The target is the bacterial UPF0235 protein Dtox_1088.

Target sequence: MLDIRSVQNGVVFKVRVQPRASKDQVAGLWEDAVKIRLTAPPVEGEANRALCDFLAKHLGVTRAQVDLVTGQTGRNKLVRVSGITAESVLQRLGLYKN

Starting antibody Fv, numbered sequentially along each chain: VH: QVQLVQSGAEVKKPGSSVKVSCKASGGSIGSREISWVRQAPGQGLEWMGWIFAIYGIINYAQKFQGRVIITADESSNTAYMELNSLKSEDTAVYYCAKGPRRSGRRFKSFFTQGLDIWGQGTMVTVSS VL: DIVLTQTPLSLPVSLGDQASISCRSSQSLQYYYRIDFLHWYLQKPGQSPKLLIYKASNRASGVPDRFSGSGSGTDFTLKISRVEAEDLGVYFCSQDTIESPLTFGAGTKLELK

Predicted starting complex, target first:
């Protein structure tokens, strides 16, 4: 189950990044994080920028609504997205489960 | 095992502020969310907000938005709740409380499984 | 906010009785993965609340097996099979769903007849 929580100005959830992938995609759950594959290399800020751009597109929010709370280095990240519900995050990332 | 020890009882005048402390022992104050819950005499429990200090995430109950400030100082291992513009209706016991740690996670989980550790409570009396 | 309605508000008992306390939620507490984010606490006189049951039916560490939780969605029940003197106090249900702020029921006072 994705570790996700609504907060006053958005939603906070866990992301696991896999860089240097063949394409950008949501790759399901990895433990309690959403695994996101990115073509970007694991180089200073490039993977982080690619992640935030990917999430903005897939969640239908502006880039300014996506913040990296922690994990600027390494593959495990905590992301905050403003102006969206936890339900919308789960639906738009294809993580909803019956 | 984490233990939470709160500051002592306070008597305040209407219009003033109170700042209650919650010191953790047996673990880091920032390692789990810390909730603040109050209970007026003879009344039920009312959640005020929480802080997840290592991530800098704070969430306030709508009722207290603008009057409550929740902070933490990791160097002293202490969380704080400040309530401003006190009214007689703010007379209550104020608790800090935390949820259980989830084992085997890289990041600390945001899911709680209830509040399993509570401070002893701090009585705040607002009277003229 | 999610409203939790507890019934009864006062439950007089004799020691050894079975007790049953209801908690009804204004909306389903079963969010994703069929997990009910409903918890039960006991507050004894002069003490802090103590967690009894988490996620509807799981006993917290050290809680006797005479306590059981059941229910799902909007309707939840706490049962005590044989009330002991140490069980007297006020019982609260609580929810912490990922979409809603934490809320508590008004409480049920378990007291001697």

All structures and effects here are computed, by comparing predicted interfaces, and none is measured.

## Round 1

After mutating heavy W to F at position 50, R to E at 106 and F to Y at 111, plus light Y to I at 32, the binder likely binds more loosely. Heavy E106 hydrogen-bonds to target N76, but the smaller heavy F50 no longer reaches target V7, and light I32 loses target E87. Reduced packing may outweigh the new bond. The starting design remains the baseline.

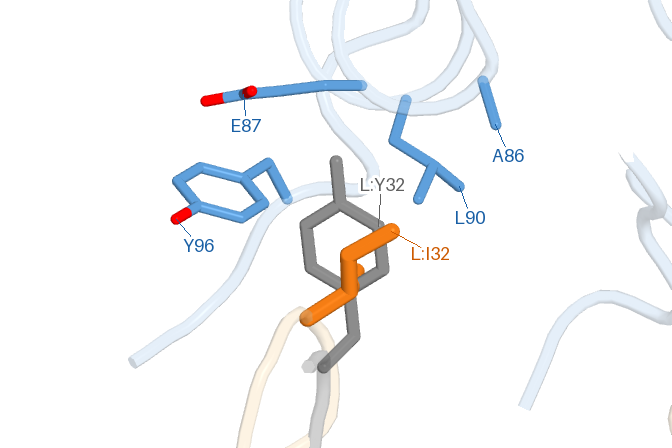
Light Y to I at position 32 near target E87, L90 and Y96, with the old side chain gray, the new one orange and target residues blue. The close-ups each come from a single predicted structure, whose polar contacts are dashed; the text goes by what most predictions agree on, which may be fewer bonds.

## Round 2

Heavy I to L at position 57 and T to P at 112 give a predicted gain in binding over the baseline. In CDR-H2, heavy L57 still covers target V7 and V12, while the backbone hydrogen bond to target Q8 passes from heavy N59 to heavy I58. In CDR-H3, heavy P112 rests against target R5, which threonine only grazed, and may also stiffen the loop. Both mutations enter the baseline, their contributions unseparated.

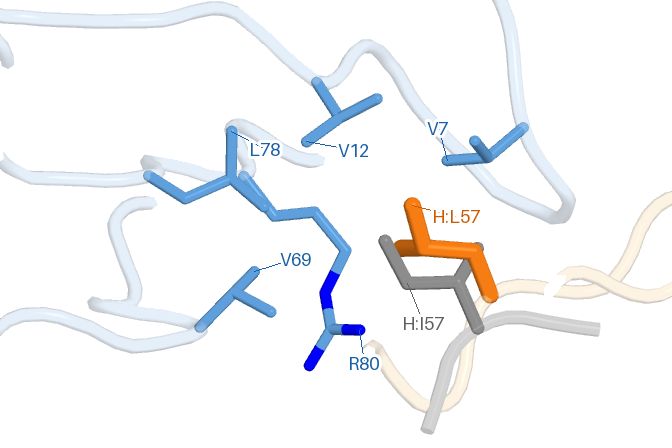
Heavy I to L at position 57 near target V7, V12 and L78.

## Round 3

With heavy S to V at position 109 and light E to D at 99, predicted affinity falls. Heavy V109 bonds to target D3 through its backbone and touches target L78, while light D99, in CDR-L3, keeps the hydrogen bond to target S6. Heavy R106 and F107 lose packing against target N76 and T70 respectively, which may contribute to the loss.

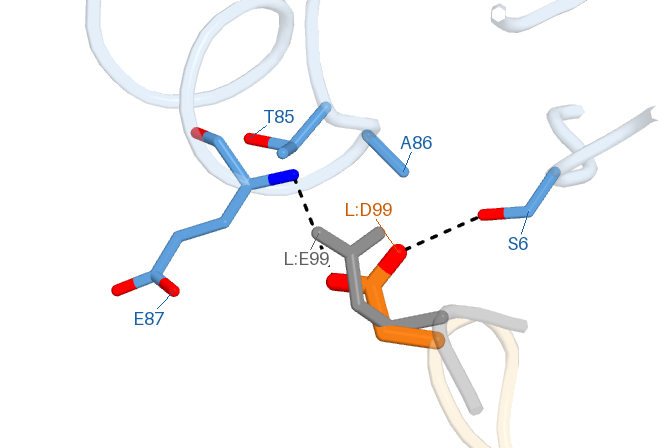
Light E to D at position 99 near target S6, A86 and E87.

## Round 4

The modelled grip loosens with heavy R to L at position 105, R to G at 106 and S to F at 109, plus light E to Q at 99. Heavy F109 spreads across target D3, I4, R5, V12 and L78, but its neighbors heavy F107 and F110 lose backbone hydrogen bonds to target K14 and R5. The salt bridge from heavy 105 to target E31 also disappears. Added hydrophobic contact apparently cannot repay these polar losses.

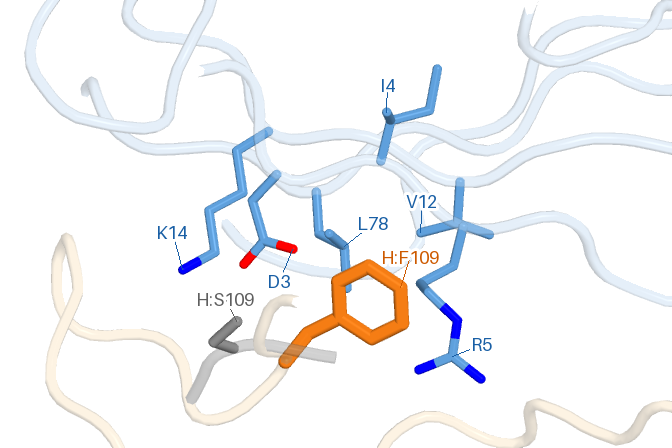
Heavy S to F at position 109 near target D3, R5, V12 and L78.

## Round 5

The mutant with heavy G to T at position 104 and R to E at 106 is expected to bind less avidly than the baseline. Heavy E106 removes a positive charge near target R16 and hydrogen-bonds to target N76, yet heavy F107 leaves target L78 and heavy P112 leaves target R5. Heavy 104 has no lasting contact either way, so replacing its flexible glycine may disturb the loop indirectly.

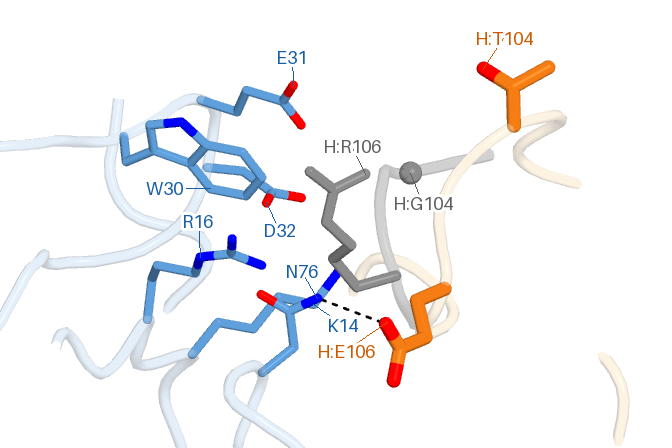
Heavy R to E at position 106 and G to T at 104 near target R16, E31 and N76.

## Round 6

After heavy E to W at position 33 and I to V at 58, plus light Y to P at 32 and Y to R at 33, binding is predicted to weaken. Heavy W33 lies against target R5 but cannot form glutamate's salt bridge. In CDR-L1, light P32 gives up tyrosine's packing on target E87, L90 and Y96, and light R33 loses a bond to the target L2 backbone. Any of these could be costly.

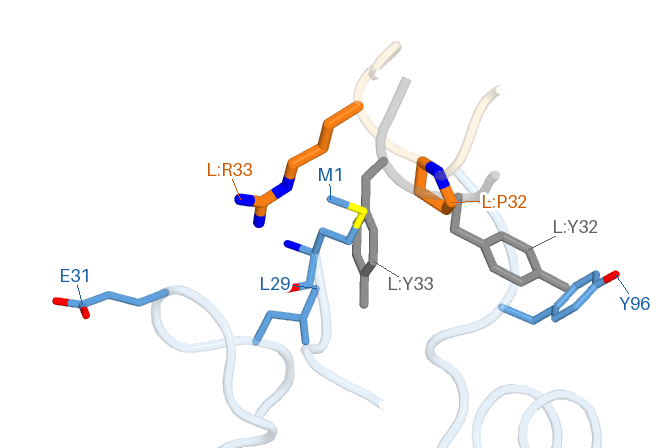
Light Y to P at position 32 and Y to R at 33 near target M1 and Y96, with the old binder laid onto the new pose.

## Round 7

For heavy R to T at position 106 and F to E at 107, plus light Y to S at 31 and I to M at 35, the computed result is a loss in binding. Heavy F107 lay across target T70, N76, K77 and L78, whereas glutamate holds no stable contact, despite the nearby lysines. Heavy T106 and light S31 also disengage. These surfaces seem to favor large side chains that can pack against them.

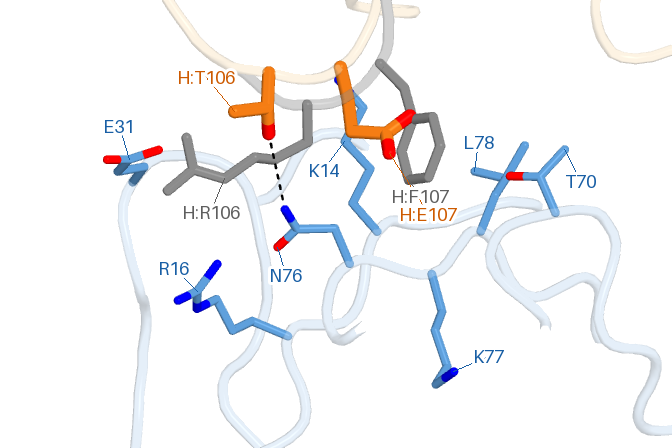
Heavy F to E at position 107 and R to T at 106 near target T70, N76, K77 and L78.

## Round 8

With heavy S to T at position 109 and F to A at 110, predicted affinity falls sharply, and no reliable complex emerges. Heavy F110 covered target I4, V12, F13 and L78 while its backbone bonded to target D3 and R5. Alanine is probably too small for this hydrophobic patch, although the neighboring mutation may contribute.

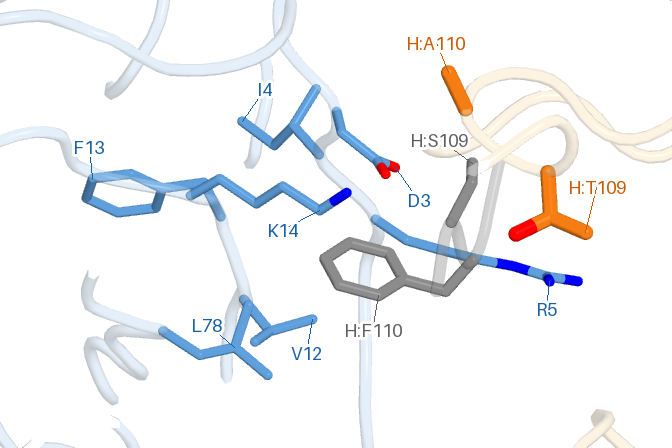
Heavy F to A at position 110 and S to T at 109 near target D3, V12 and L78, with the variant laid onto the earlier pose.

## Round 9

The predicted grip loosens with heavy R to Q at position 102 and S to N at 109, plus light E to R at 99. Heavy Q102 removes a like charge near target R5, and light R99 forms a salt bridge with target E87. However, light 99 loses its hydrogen bonds to target S6 and A86, and heavy N109 only brushes target D3. Better charge matching appears insufficient here.

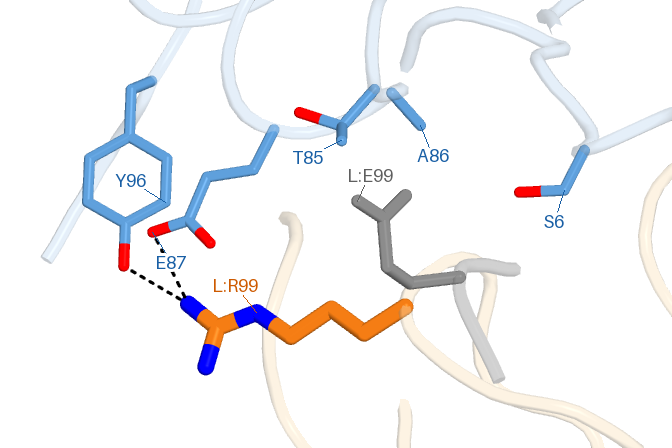
Light E to R at position 99 near target S6, A86 and E87.

## Round 10

The mutant with heavy E to Y at position 33 and W to T at 50, plus light Y to V at 31 and E to R at 99, is expected to bind far less avidly. Its placement is too uncertain to assign contacts. In the baseline, heavy E33 pairs with target R5 and heavy W50 packs against it, so removing both supports is a plausible cause.

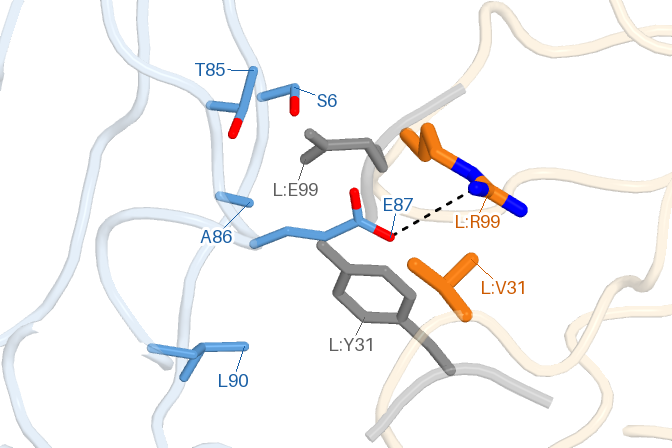
Light E to R at position 99 and Y to V at 31 near target S6, E87 and L90.

## Round 11

After heavy Y to G at position 55, G to D at 104 and S to N at 109, plus light E to M at 99, the binder likely binds much more loosely, again without a dependable pose. Glycine removes the ring covering target T70 and L78, and methionine cannot reproduce glutamate's hydrogen bonds to target S6 and A86. The individual costs are unresolved.

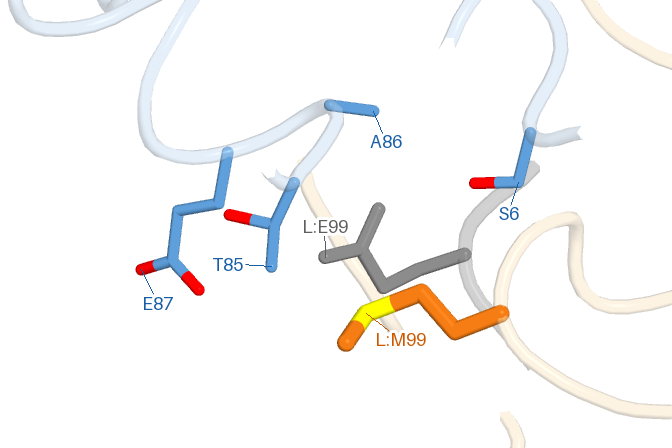
Light E to M at position 99 near target S6, A86 and E87.

## Round 12

Heavy F to G at position 111 and P to S at 112, plus light Y to G at 33, give a predicted loss in binding. Heavy 111 loses its backbone bond to target D3, heavy 112 releases target R5, and light 33 leaves target M1 and L2. Smaller, more flexible residues probably hold the target's N-terminal segment less well.

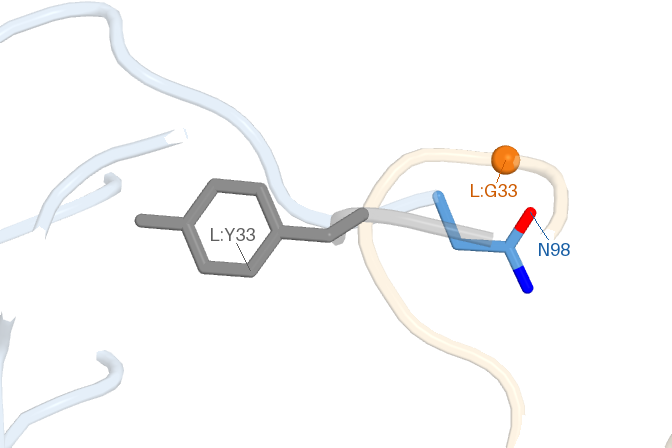
Light Y to G at position 33 near target N98, with the old binder laid onto the new pose.

## Round 13

With heavy S to V at position 109 and F to L at 110, plus light E to D at 99, predicted affinity rises. Heavy L110 keeps the backbone bonds to target D3 and R5 and still covers target V12 and L78, while heavy K108 gains a backbone bond to target K14. Only the leucine distinguishes this variant from round 3, so it makes the difference in this combination, perhaps by letting the loop settle closer. All three mutations enter the baseline.

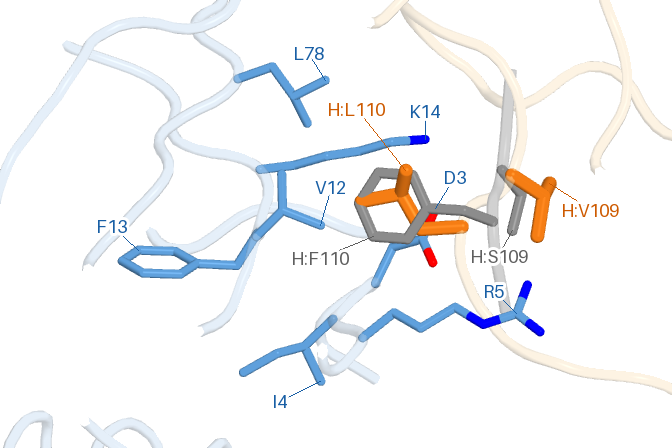
Heavy F to L at position 110 and S to V at 109 near target D3, V12, K14 and L78.

## Round 14

The modelled grip loosens greatly with heavy E to K at position 33 and K to D at 108, plus light Y to L at 31 and Y to R at 33. No trustworthy pose remains to explain it. Lysine at heavy 33 would replace the salt bridge to target R5 with repulsion, a likely contributor.

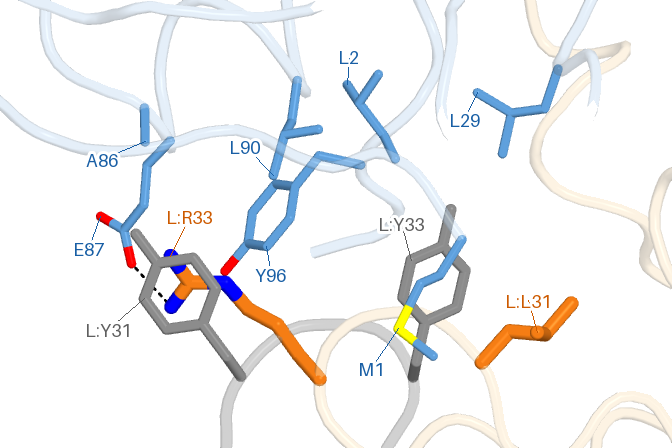
Light Y to R at position 33 and Y to L at 31 near target M1, E87 and L90.

## Round 15

The mutant with heavy S to N at position 31, R to E at 106, K to Y at 108 and F to L at 111 is expected to bind more avidly. Heavy L111 extends its packing from target M1 to D3 and I4. Heavy Y108 keeps the backbone bond to target K14 while shedding a positive charge, and heavy N31 has no persistent contact. Heavy E106 bonds to target N76, as it did in the unsuccessful rounds 1 and 5, so that bond alone does not ensure a gain. All four mutations enter the baseline.

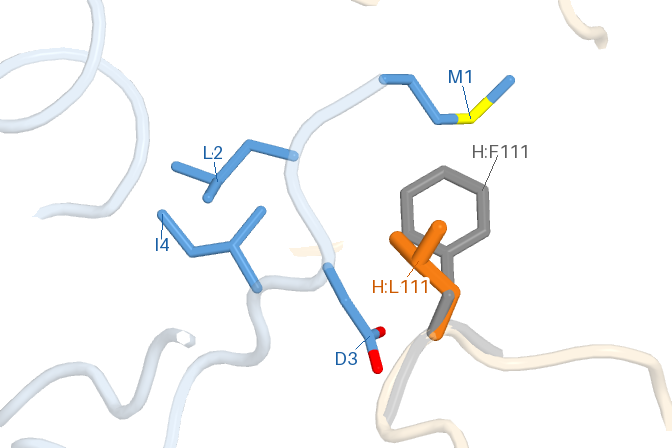
Heavy F to L at position 111 near target M1, D3 and I4.

## Round 16

After heavy Y to I at position 55 and P to Q at 112, predicted binding weakens sharply. Heavy I55 retains target L78 but loses T70, and heavy Q112 still touches target R5. The binder shifts, taking heavy W50 off target R5 and V7 and heavy L57 off target V12. The tyrosine, the proline or both may hold the binder in register.

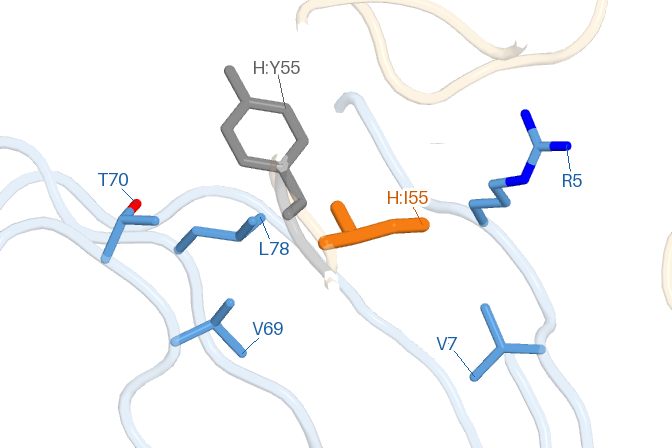
Heavy Y to I at position 55 near target T70 and L78.

## Final design

The best design combines the mutations of rounds 2, 13 and 15, has a confidently modelled interface and is predicted to bind far better than the start.

Final sequence: VH: QVQLVQSGAEVKKPGSSVKVSCKASGGSIGNREISWVRQAPGQGLEWMGWIFAIYGLINYAQKFQGRVIITADESSNTAYMELNSLKSEDTAVYYCAKGPRRSGREFYVLLPQGLDIWGQGTMVTVSS VL: DIVLTQTPLSLPVSLGDQASISCRSSQSLQYYYRIDFLHWYLQKPGQSPKLLIYKASNRASGVPDRFSGSGSGTDFTLKISRVEAEDLGVYFCSQDTIDSPLTFGAGTKLELK

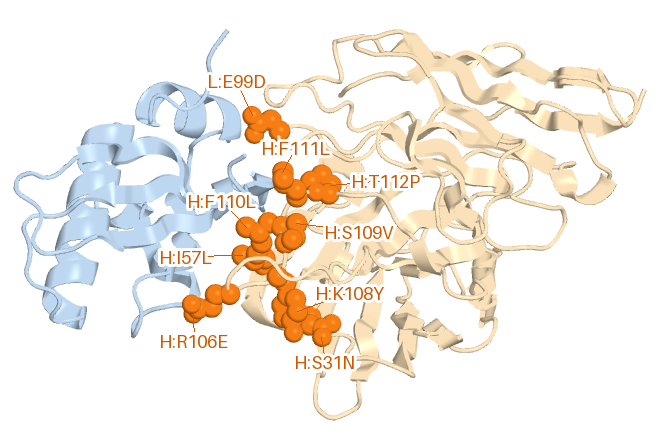
The final complex, with the target pale blue, the binder pale orange and side chains that differ from the start as orange spheres.

## What the target favors

The predictions favor a CDR-H3 whose backbone bonds to target D3, R5 and K14, with aromatic heavy F107 over target T70 and L78, leucines at heavy 110 and 111, and proline at heavy 112. Target R5 is best met by acidic heavy E33 and aromatic heavy W50, while heavy Y55 and L57 cover target T70, L78, V7 and V12. Heavy R105 pairs with target E31, and heavy E106 bonds to target N76.

On the light chain, they favor tyrosines at 31 to 33 against target M1, E87, L90 and Y96, and an acid at 99 that bonds to target S6 and the A86 backbone, despite nearby target E87.

Although most mutations were assessed only in groups, the predictions argue against shrinking the hydrophobic anchors to alanine or glycine, removing the acid facing target R5, or trading established hydrogen bonds for extra bulk or a new salt bridge.